# Redesigning a minibinder for a Myb/SANT-like domain, one residue at a time

Target, the Myb/SANT-like DNA-binding domain-containing protein from Merluccius polli: MATGKRRAMYFNNVELETLMHTYGEYLHVFRKKSNTAAAAKERETAWENIASRVNACSPAGEKRTWQQLKMKYKNIVQTANRKKADSRKTGGGPAPPPLTEAEEP

Starting binder, a minibinder of 86 residues: SEEEEEEESESEFIDRILEALEKIENVLKKEPSLSEIEELARQLVEEYGGLMAVVAEAIEEGEFPEDVKEAFVKAFLRYAAEKAAQ

Structure prediction before any mutation:
């Protein structure tokens, strides 16, 4: 459910840099392809830590949920990969990237 | 801040990711040795800093050899550890 934030989906540079850097510190966690409960908990803990770090950088006290941060990260990666693939082909595919790509562990 | 300024910031951020990915692909076309791939990863992490976490993830999702994927993760983790020690 939307929390009443009209344009809160746009992130500033400090938030983006903090998100990407902190995600990278947990990259070894996210690269695992395990589906165990322990691995799922480890990934959840990592995202909670990422959210804590990003929110600590937010001067307005506006909080991003870990789900919002995960979605933003995924969208940035997918957009970059789509734009790269499009530039290799004909400079513009007929359709946007499908959201049904394989799930990340 | 204004929505247009934040949207431009995200576009510039994505453009830098694409720039790094293009450099990686151009080098890979030359069929480099593992040592050359590791040096490229080190150079790009020095140039792009924390943004290379996103580049490493984009490499993971793409059609890159496992050696390349491992080299970029390793280079980024090393960089992060070095920055934490400063």
């Amino acid at each position: 459910m939307a929390t009443g934030k009209r344009r809160a989906m746009y992130f500033n540079n400090v938030e983006l840099e903090t998100l990407m850097h902190t995600y990278g510190e947990y990259l070894h966690v996210f690269r695992k392809k395990s589906n165990t409960a322990a691995a799922a908990k480890e990934r959840e803990t990592a995202w909670e830590n990422i959210a804590s770090r990003v929110n600590a950088c937010s001067p307005a006290g506006e909080k991003r949920t870990w789900q919002q941060l995960k979605m933003k990260y995924k969208n940035i990666v997918q957009t970059a990969n789509r734009k790269k693939a499009d530039s290799r082909k004909t400079g513009g595919g007929p359709a946007p990237p499908p959201l049904t790509e394989a799930e990340e562990p | 801040s204004e929505e247009e300024e934040e949207e431009e910031s995200e576009s510039e951020f994505i453009d830098r990711i694409l720039e790094a990915l293009e450099k990686i692909e151009n080098v890979l076309k030359k069929e480099p040795s593992l040592s050359e791939i590791e040096e490229l990863a080190r150079q790009l992490v020095e140039e792009y800093g924390g943004l290379m976490a996103v580049v490493a993830e984009a490499i993971e999702e793409g059609e890159f050899p496992e050696d390349v994927k491992e080299a970029f993760v390793k280079a980024f983790l090393r960089y992060a550890a070095e920055k934490a020690a400063q």

The site on the target is mostly helical. One part is greasy and aromatic, with Leu16, Met20, Tyr23, Leu27 and Ile76. Another is strongly basic, with Lys72, Lys83, Lys84 and Arg88, and Arg31 adds more positive charge. The binder meets this surface mainly through its helices 1, 3 and 4.

Structures and outcomes here are all computed, from a model that scores predicted interfaces, and none is measured. Each mutant is compared with the parent sequence, the best design so far, and replaces it only if the modelled interaction gets stronger.

## F13R

What happens when Phe13, on the binder's helix 1, becomes arginine?

Prediction: the modelled interaction gets weaker. In the parent sequence, Phe13 sits against the target's Leu16 and Met20. With Arg13 the model no longer settles on a placement it trusts, so the new contacts can't be read. A likely reason is that a charged side chain is a poor replacement for an aromatic one beside greasy residues.

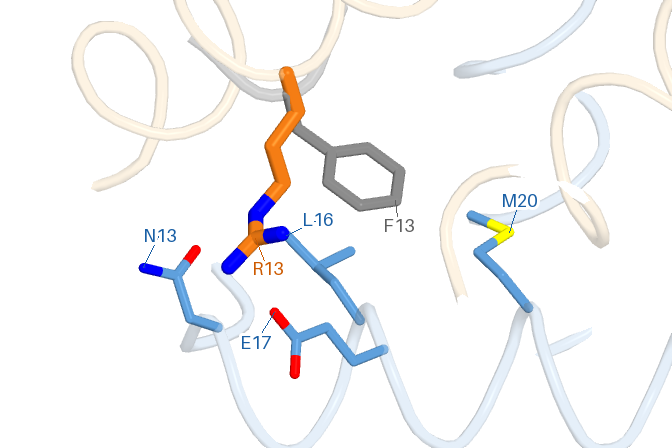
F13R laid onto the parent's pose, with the old side chain gray, the new one orange and the target's Asn13, Leu16, Glu17 and Met20 blue. Here and below, any dashes link polar atoms that lie close in one sampled model; the text goes by what most predictions agree on, which may be fewer bonds.

## E7W

Glu7 lies near the start of helix 1. Does a large aromatic side chain do more there?

Prediction: no real change. Glu7 rests against the target's Tyr10, while Trp7 finds no lasting partner. Elsewhere, the binder's Phe13 reaches the target's Ile76, but Glu10 loses a hydrogen bond to the backbone of Phe11 and Glu70 loses its salt bridge with Arg31. These gains and losses may roughly cancel.

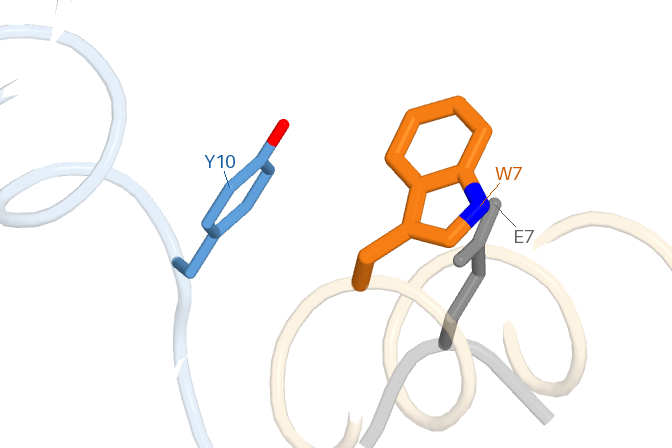
E7W beside the target's Tyr10.

## E57R

On helix 3, Glu57 faces the target's Tyr23. Can arginine take over, with its charge reversed?

Prediction: the modelled interaction stays about as strong. Both side chains hydrogen-bond to Tyr23 and touch Tyr73. Arg57 adds a hydrogen bond to the backbone of the target's Phe30 but gives up Val77, and the binder's Ala53 loses its backbone hydrogen bond to Tyr73. Arginine seems able to fill much of glutamate's polar role here.

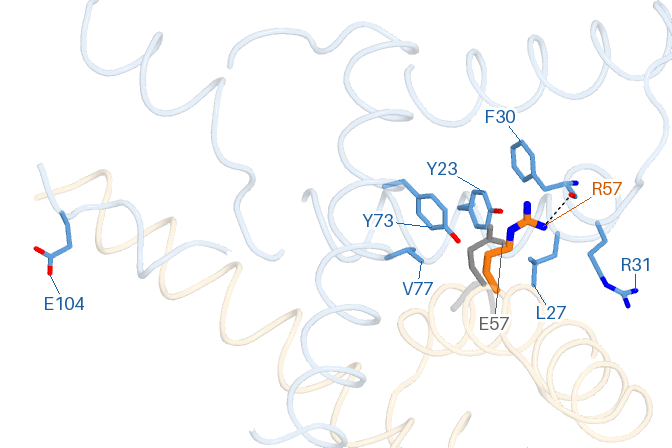
E57R near the target's Tyr23, Leu27, Phe30, Arg31, Tyr73, Val77 and Glu104.

## L18A

Leu18, on helix 1, faces the basic part of the site. How much does its bulk matter?

Prediction: trimming it leaves the modelled interaction about level. Leu18 lies along the target's Ala80, Lys83 and Lys84, and Ala18 only grazes them. Meanwhile the binder's Asp15 gains a salt bridge with Lys83, which may make up for the lost contact.

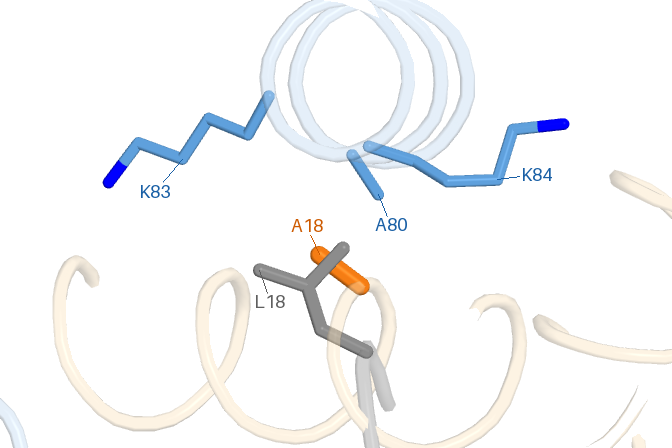
L18A at the target's Ala80, Lys83 and Lys84.

## A80T

The binder's own Ala80 is on helix 4. Does a slightly larger, polar side chain help?

Prediction: nothing much changes. Neither Ala80 nor Thr80 holds a lasting contact with the target. The differences lie elsewhere: Ser9 gains a hydrogen bond to the target's Asn13 and Ala53 meets Tyr23, while Ala53 loses its backbone hydrogen bond to Tyr73, Glu70 its salt bridge with Arg31, and Phe76 its contact with Gly24.

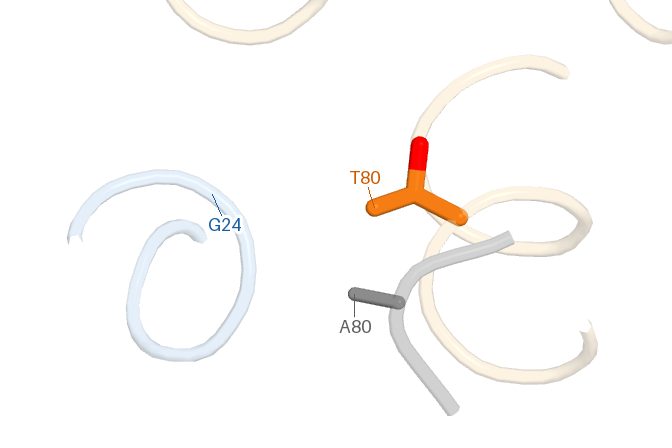
A80T near the target's Gly24, with the old binder laid onto the new pose.

## E3M

Glu3 belongs to the loose stretch before helix 1. Would a greasy methionine find something to hold?

Prediction: the mutant scores much like its parent. Glu3 has no lasting contact, and Met3 makes only a faint one with the target's Arg6. The binder's Glu70 loses its salt bridge with Arg31. A position this far out probably has little influence.

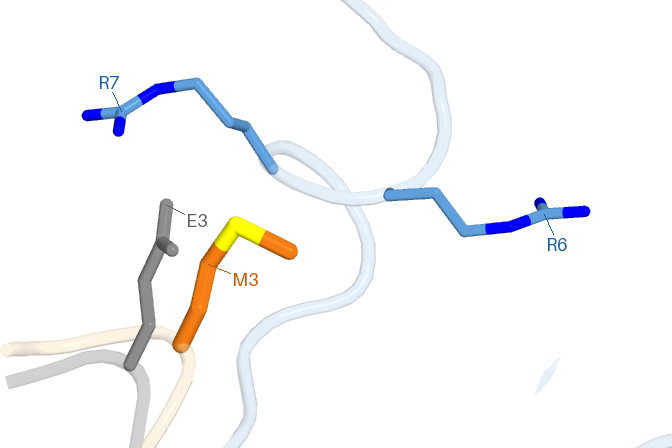
E3M near the target's Arg6 and Arg7.

## E3Q

What if Glu3 loses its charge but keeps its approximate size, as glutamine?

Prediction: again the modelled interaction is essentially unchanged. Neither side chain holds on to the target, so the local chemistry has little to act on. The one new contact is a hydrogen bond from the binder's Ser9 to the target's Asn13.

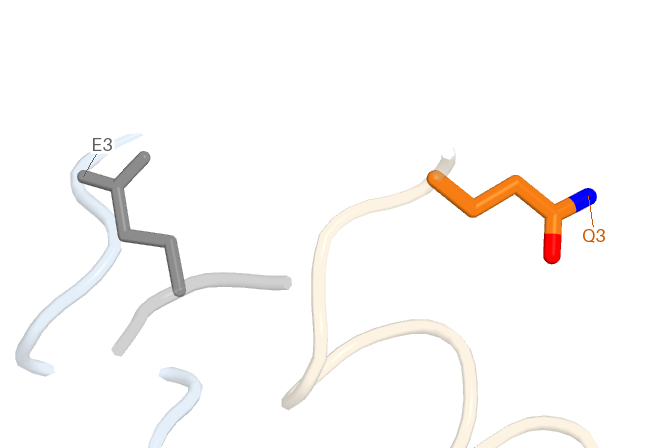
E3Q with the old binder laid onto the new pose, where no target residue is close enough to be drawn.

## V54R

Val54 sits on helix 3, facing the target. Is there room for a long, charged side chain?

Prediction: arginine makes the modelled interaction weaker. Val54 nestles against the target's Met20 and Tyr73, but with Arg54 the model finds no placement it can stand behind. Size and charge may both count against arginine, and this mutant can't separate them.

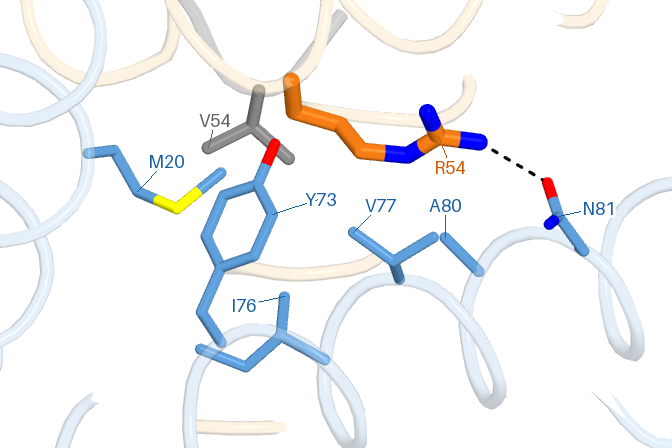
V54R near the target's Met20, Tyr73, Ile76, Val77, Ala80 and Asn81.

## E6Y

Glu6, near the start of helix 1, touches the target's Tyr10. Would a second tyrosine suit it better?

Prediction: the modelled interaction holds steady. Tyr6 keeps the contact with Tyr10, and the binder's Arg16 picks up a salt bridge with the target's Glu17. Swapping an acid for an aromatic ring seems to buy little at this edge.

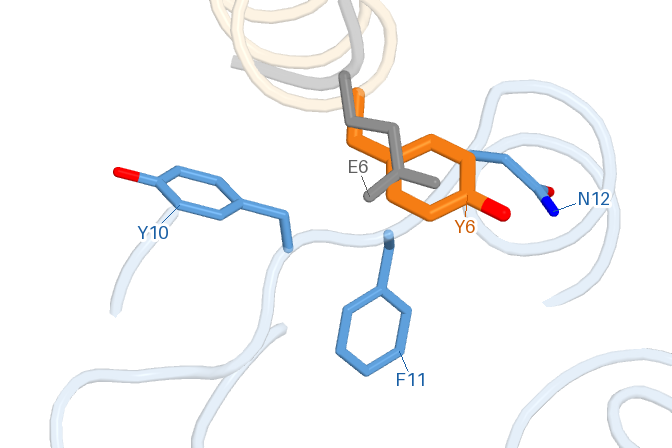
E6Y beside the target's Tyr10, Phe11 and Asn12.

## E6M

Does flexible, greasy methionine do any better at position 6?

Prediction: there is no clear difference. Met6 touches the target's Phe11 and Asn12 as well as Tyr10, yet the wider contact earns nothing visible. Like E6Y, this suggests that position 6 tolerates varied side chains.

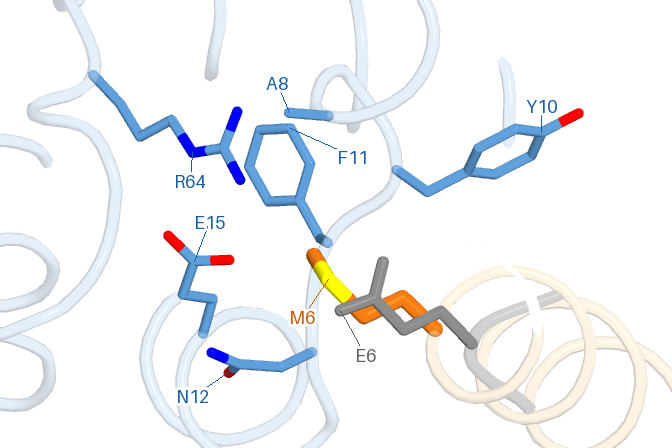
E6M near the target's Ala8, Tyr10, Phe11, Asn12, Glu15 and Arg64.

## V54A

Back on helix 3, what if Val54 shrinks to alanine?

Prediction: the modelled interaction gets much stronger, and V54A joins the parent sequence. Ala54 gives up Met20 but keeps Tyr73, now with a backbone hydrogen bond to it as well. On helix 1, Ile14 gains contacts with the target's Ile76 and Lys83. Two polar links disappear: Glu10 to the backbone of Phe11, and Glu70 to Arg31. The smaller side chain may let the two surfaces fit together more closely, which would also agree with the poor result for arginine here.

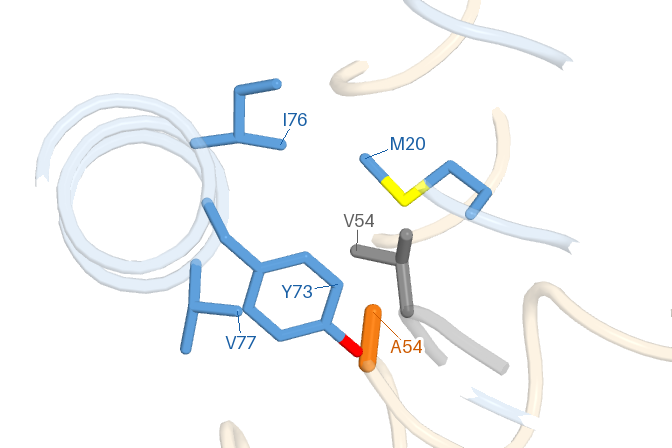
V54A near the target's Met20, Tyr73, Ile76 and Val77.

## L18E

With V54A in place, what does an acid do at position 18?

Prediction: glutamate gives a stronger modelled interaction, so L18E is carried forward too. Leu18 lies against the target's Lys83 and Lys84. Glu18 keeps both contacts and adds a salt bridge with Lys83, while the binder's Glu22 gains one with Lys84. Ile14 loses its contact with Lys83. Opposite charges are the natural explanation.

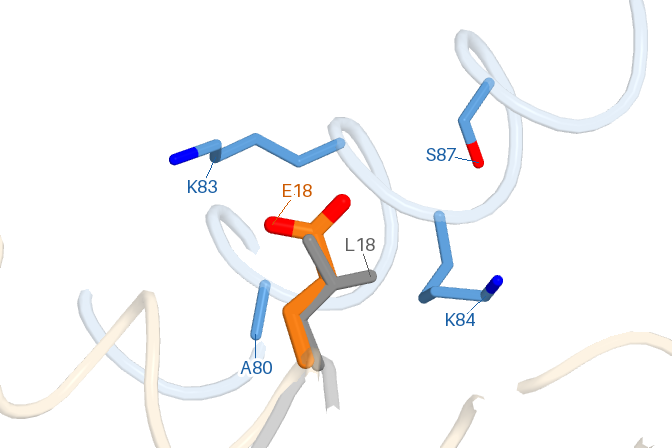
L18E facing the target's Ala80, Lys83, Lys84 and Ser87.

## F13R on the current parent

Does arginine at position 13 fare differently now that V54A and L18E are present?

Prediction: the modelled interaction gets much weaker. Phe13 now touches the target's Leu16, Glu17 and Met20, and the arginine mutant again leaves the model without a dependable placement. Even with acidic Glu17 nearby, arginine seems unable to replace the aromatic ring.

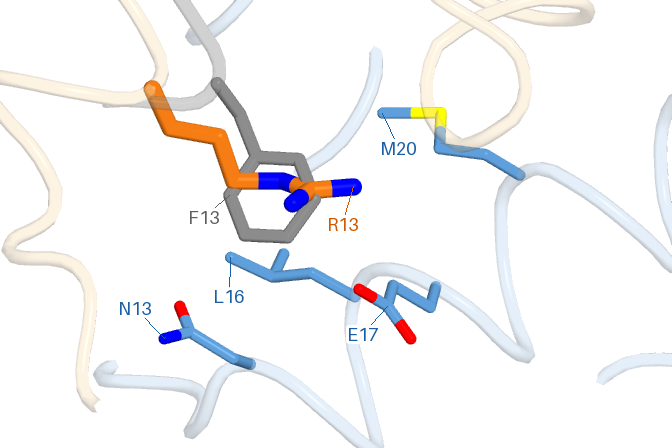
F13R in the current parent, near the target's Asn13, Leu16, Glu17 and Met20.

## G62R

Gly62 lies in a loop after helix 3. Can arginine there reach the target?

Prediction: it does reach, yet the modelled interaction becomes far weaker. Gly62 merely brushes the target's Asn81. Arg62 hydrogen-bonds to Asn81 and lies against Lys84, where two positive charges come close. The binder's Glu61 also gains a hydrogen bond to Asn81, but Leu21 loses Lys84 and Leu77 loses His28. Repulsion between like charges probably contributes.

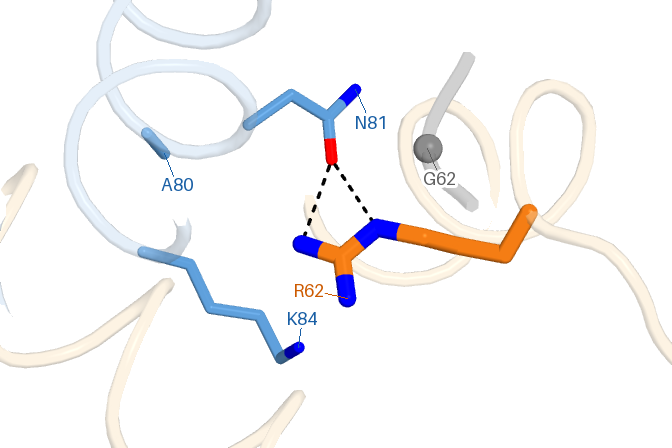
G62R at the target's Ala80, Asn81 and Lys84.

## E7S

In the current parent, Glu7 forms a salt bridge with the target's Arg6. What if it becomes a small, uncharged serine?

Prediction: the modelled interaction gets stronger, and E7S is kept alongside V54A and L18E. Ser7 has no lasting contact with the target, so the salt bridge is gone. The binder's Ile14 regains its contact with Lys83, but the contacts alone don't explain why the trade pays.

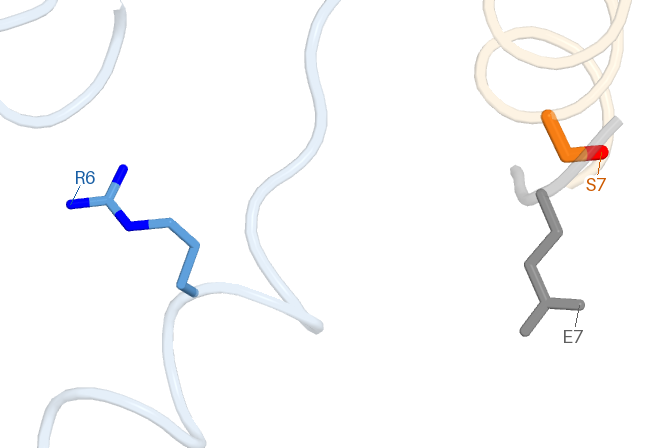
E7S near the target's Arg6.

## G62R on the current parent

Does E7S change how the design takes arginine at position 62?

Prediction: no, the modelled interaction again drops sharply. Arg62 once more hydrogen-bonds to the target's Asn81 and lies against Lys84, and the binder settles in a somewhat different position. Glu10 now touches Lys72 and Glu61 hydrogen-bonds to Asn81, but Leu21 loses Lys84 and Leu77 loses His28. Placing positive charge beside a lysine remains the plausible problem.

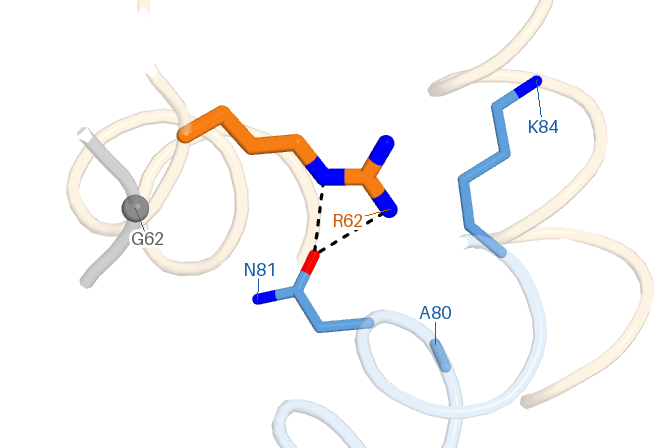
G62R in the current parent, at the target's Ala80, Asn81 and Lys84.

## A80R

Threonine made little difference at the binder's position 80. What about arginine?

Prediction: the modelled interaction gets weaker, so the parent sequence stands. Ala80 has no lasting contact, whereas Arg80 touches the target's Gly24 and hydrogen-bonds to its backbone. The contacts show only gains, so they don't explain the loss.

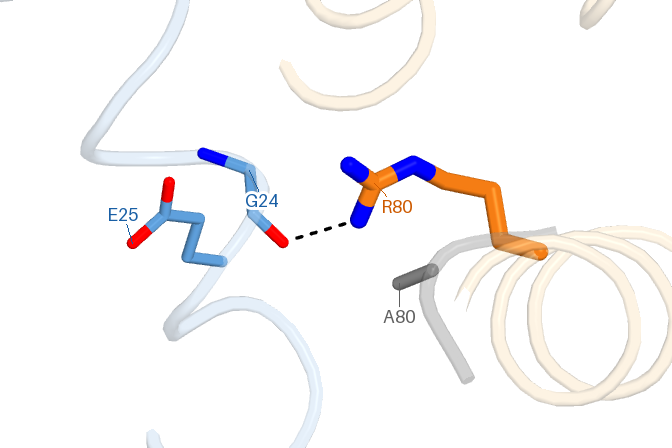
A80R near the target's Gly24 and Glu25.

## The final design

The best design carries V54A, L18E and E7S, and its modelled interaction is much stronger than that of the starting binder.

Final binder: SEEEEESESESEFIDRIEEALEKIENVLKKEPSLSEIEELARQLVEEYGGLMAAVAEAIEEGEFPEDVKEAFVKAFLRYAAEKAAQ

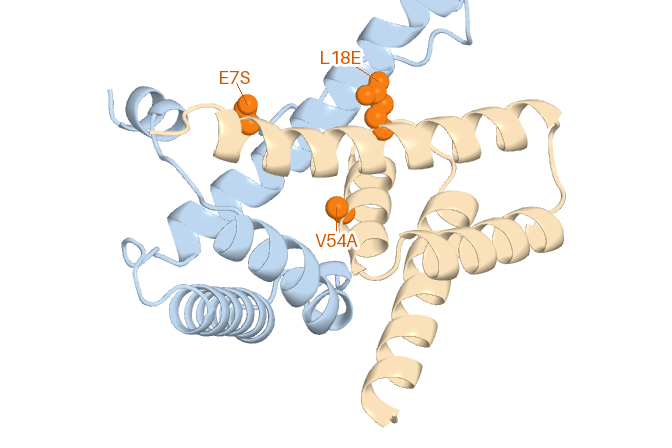
The whole final complex, with the target pale blue, the binder pale orange and the side chains that differ from the start as orange spheres.

## What this target wants from a binder

The predictions favor an aromatic residue at position 13, against the target's Leu16 and Met20; arginine fails there in both parents. They favor a small residue at position 54, beside Tyr73, where alanine beats valine and arginine does badly.

Facing Lys83 and Lys84, the predictions favor acids. Glutamate helps at position 18, although alanine, tried in an earlier parent, makes no difference. Asp15, Glu22 and Glu25 form salt bridges with these lysines in the final model, but none was mutated. Arginine at position 62, next to Lys84, is best avoided.

On helix 4, Val73, Phe76 and Leu77 cover the target's Gly24, Leu27, His28 and Arg31. They look useful but are also untested. Nearby position 80 accepts threonine but not arginine.

Positions 3 and 6 tolerate every change tried, as does 57 with its one arginine. Serine helps at position 7 for reasons that remain unclear. Across the site, the predictions favor fit and matching charge over simply adding contacts.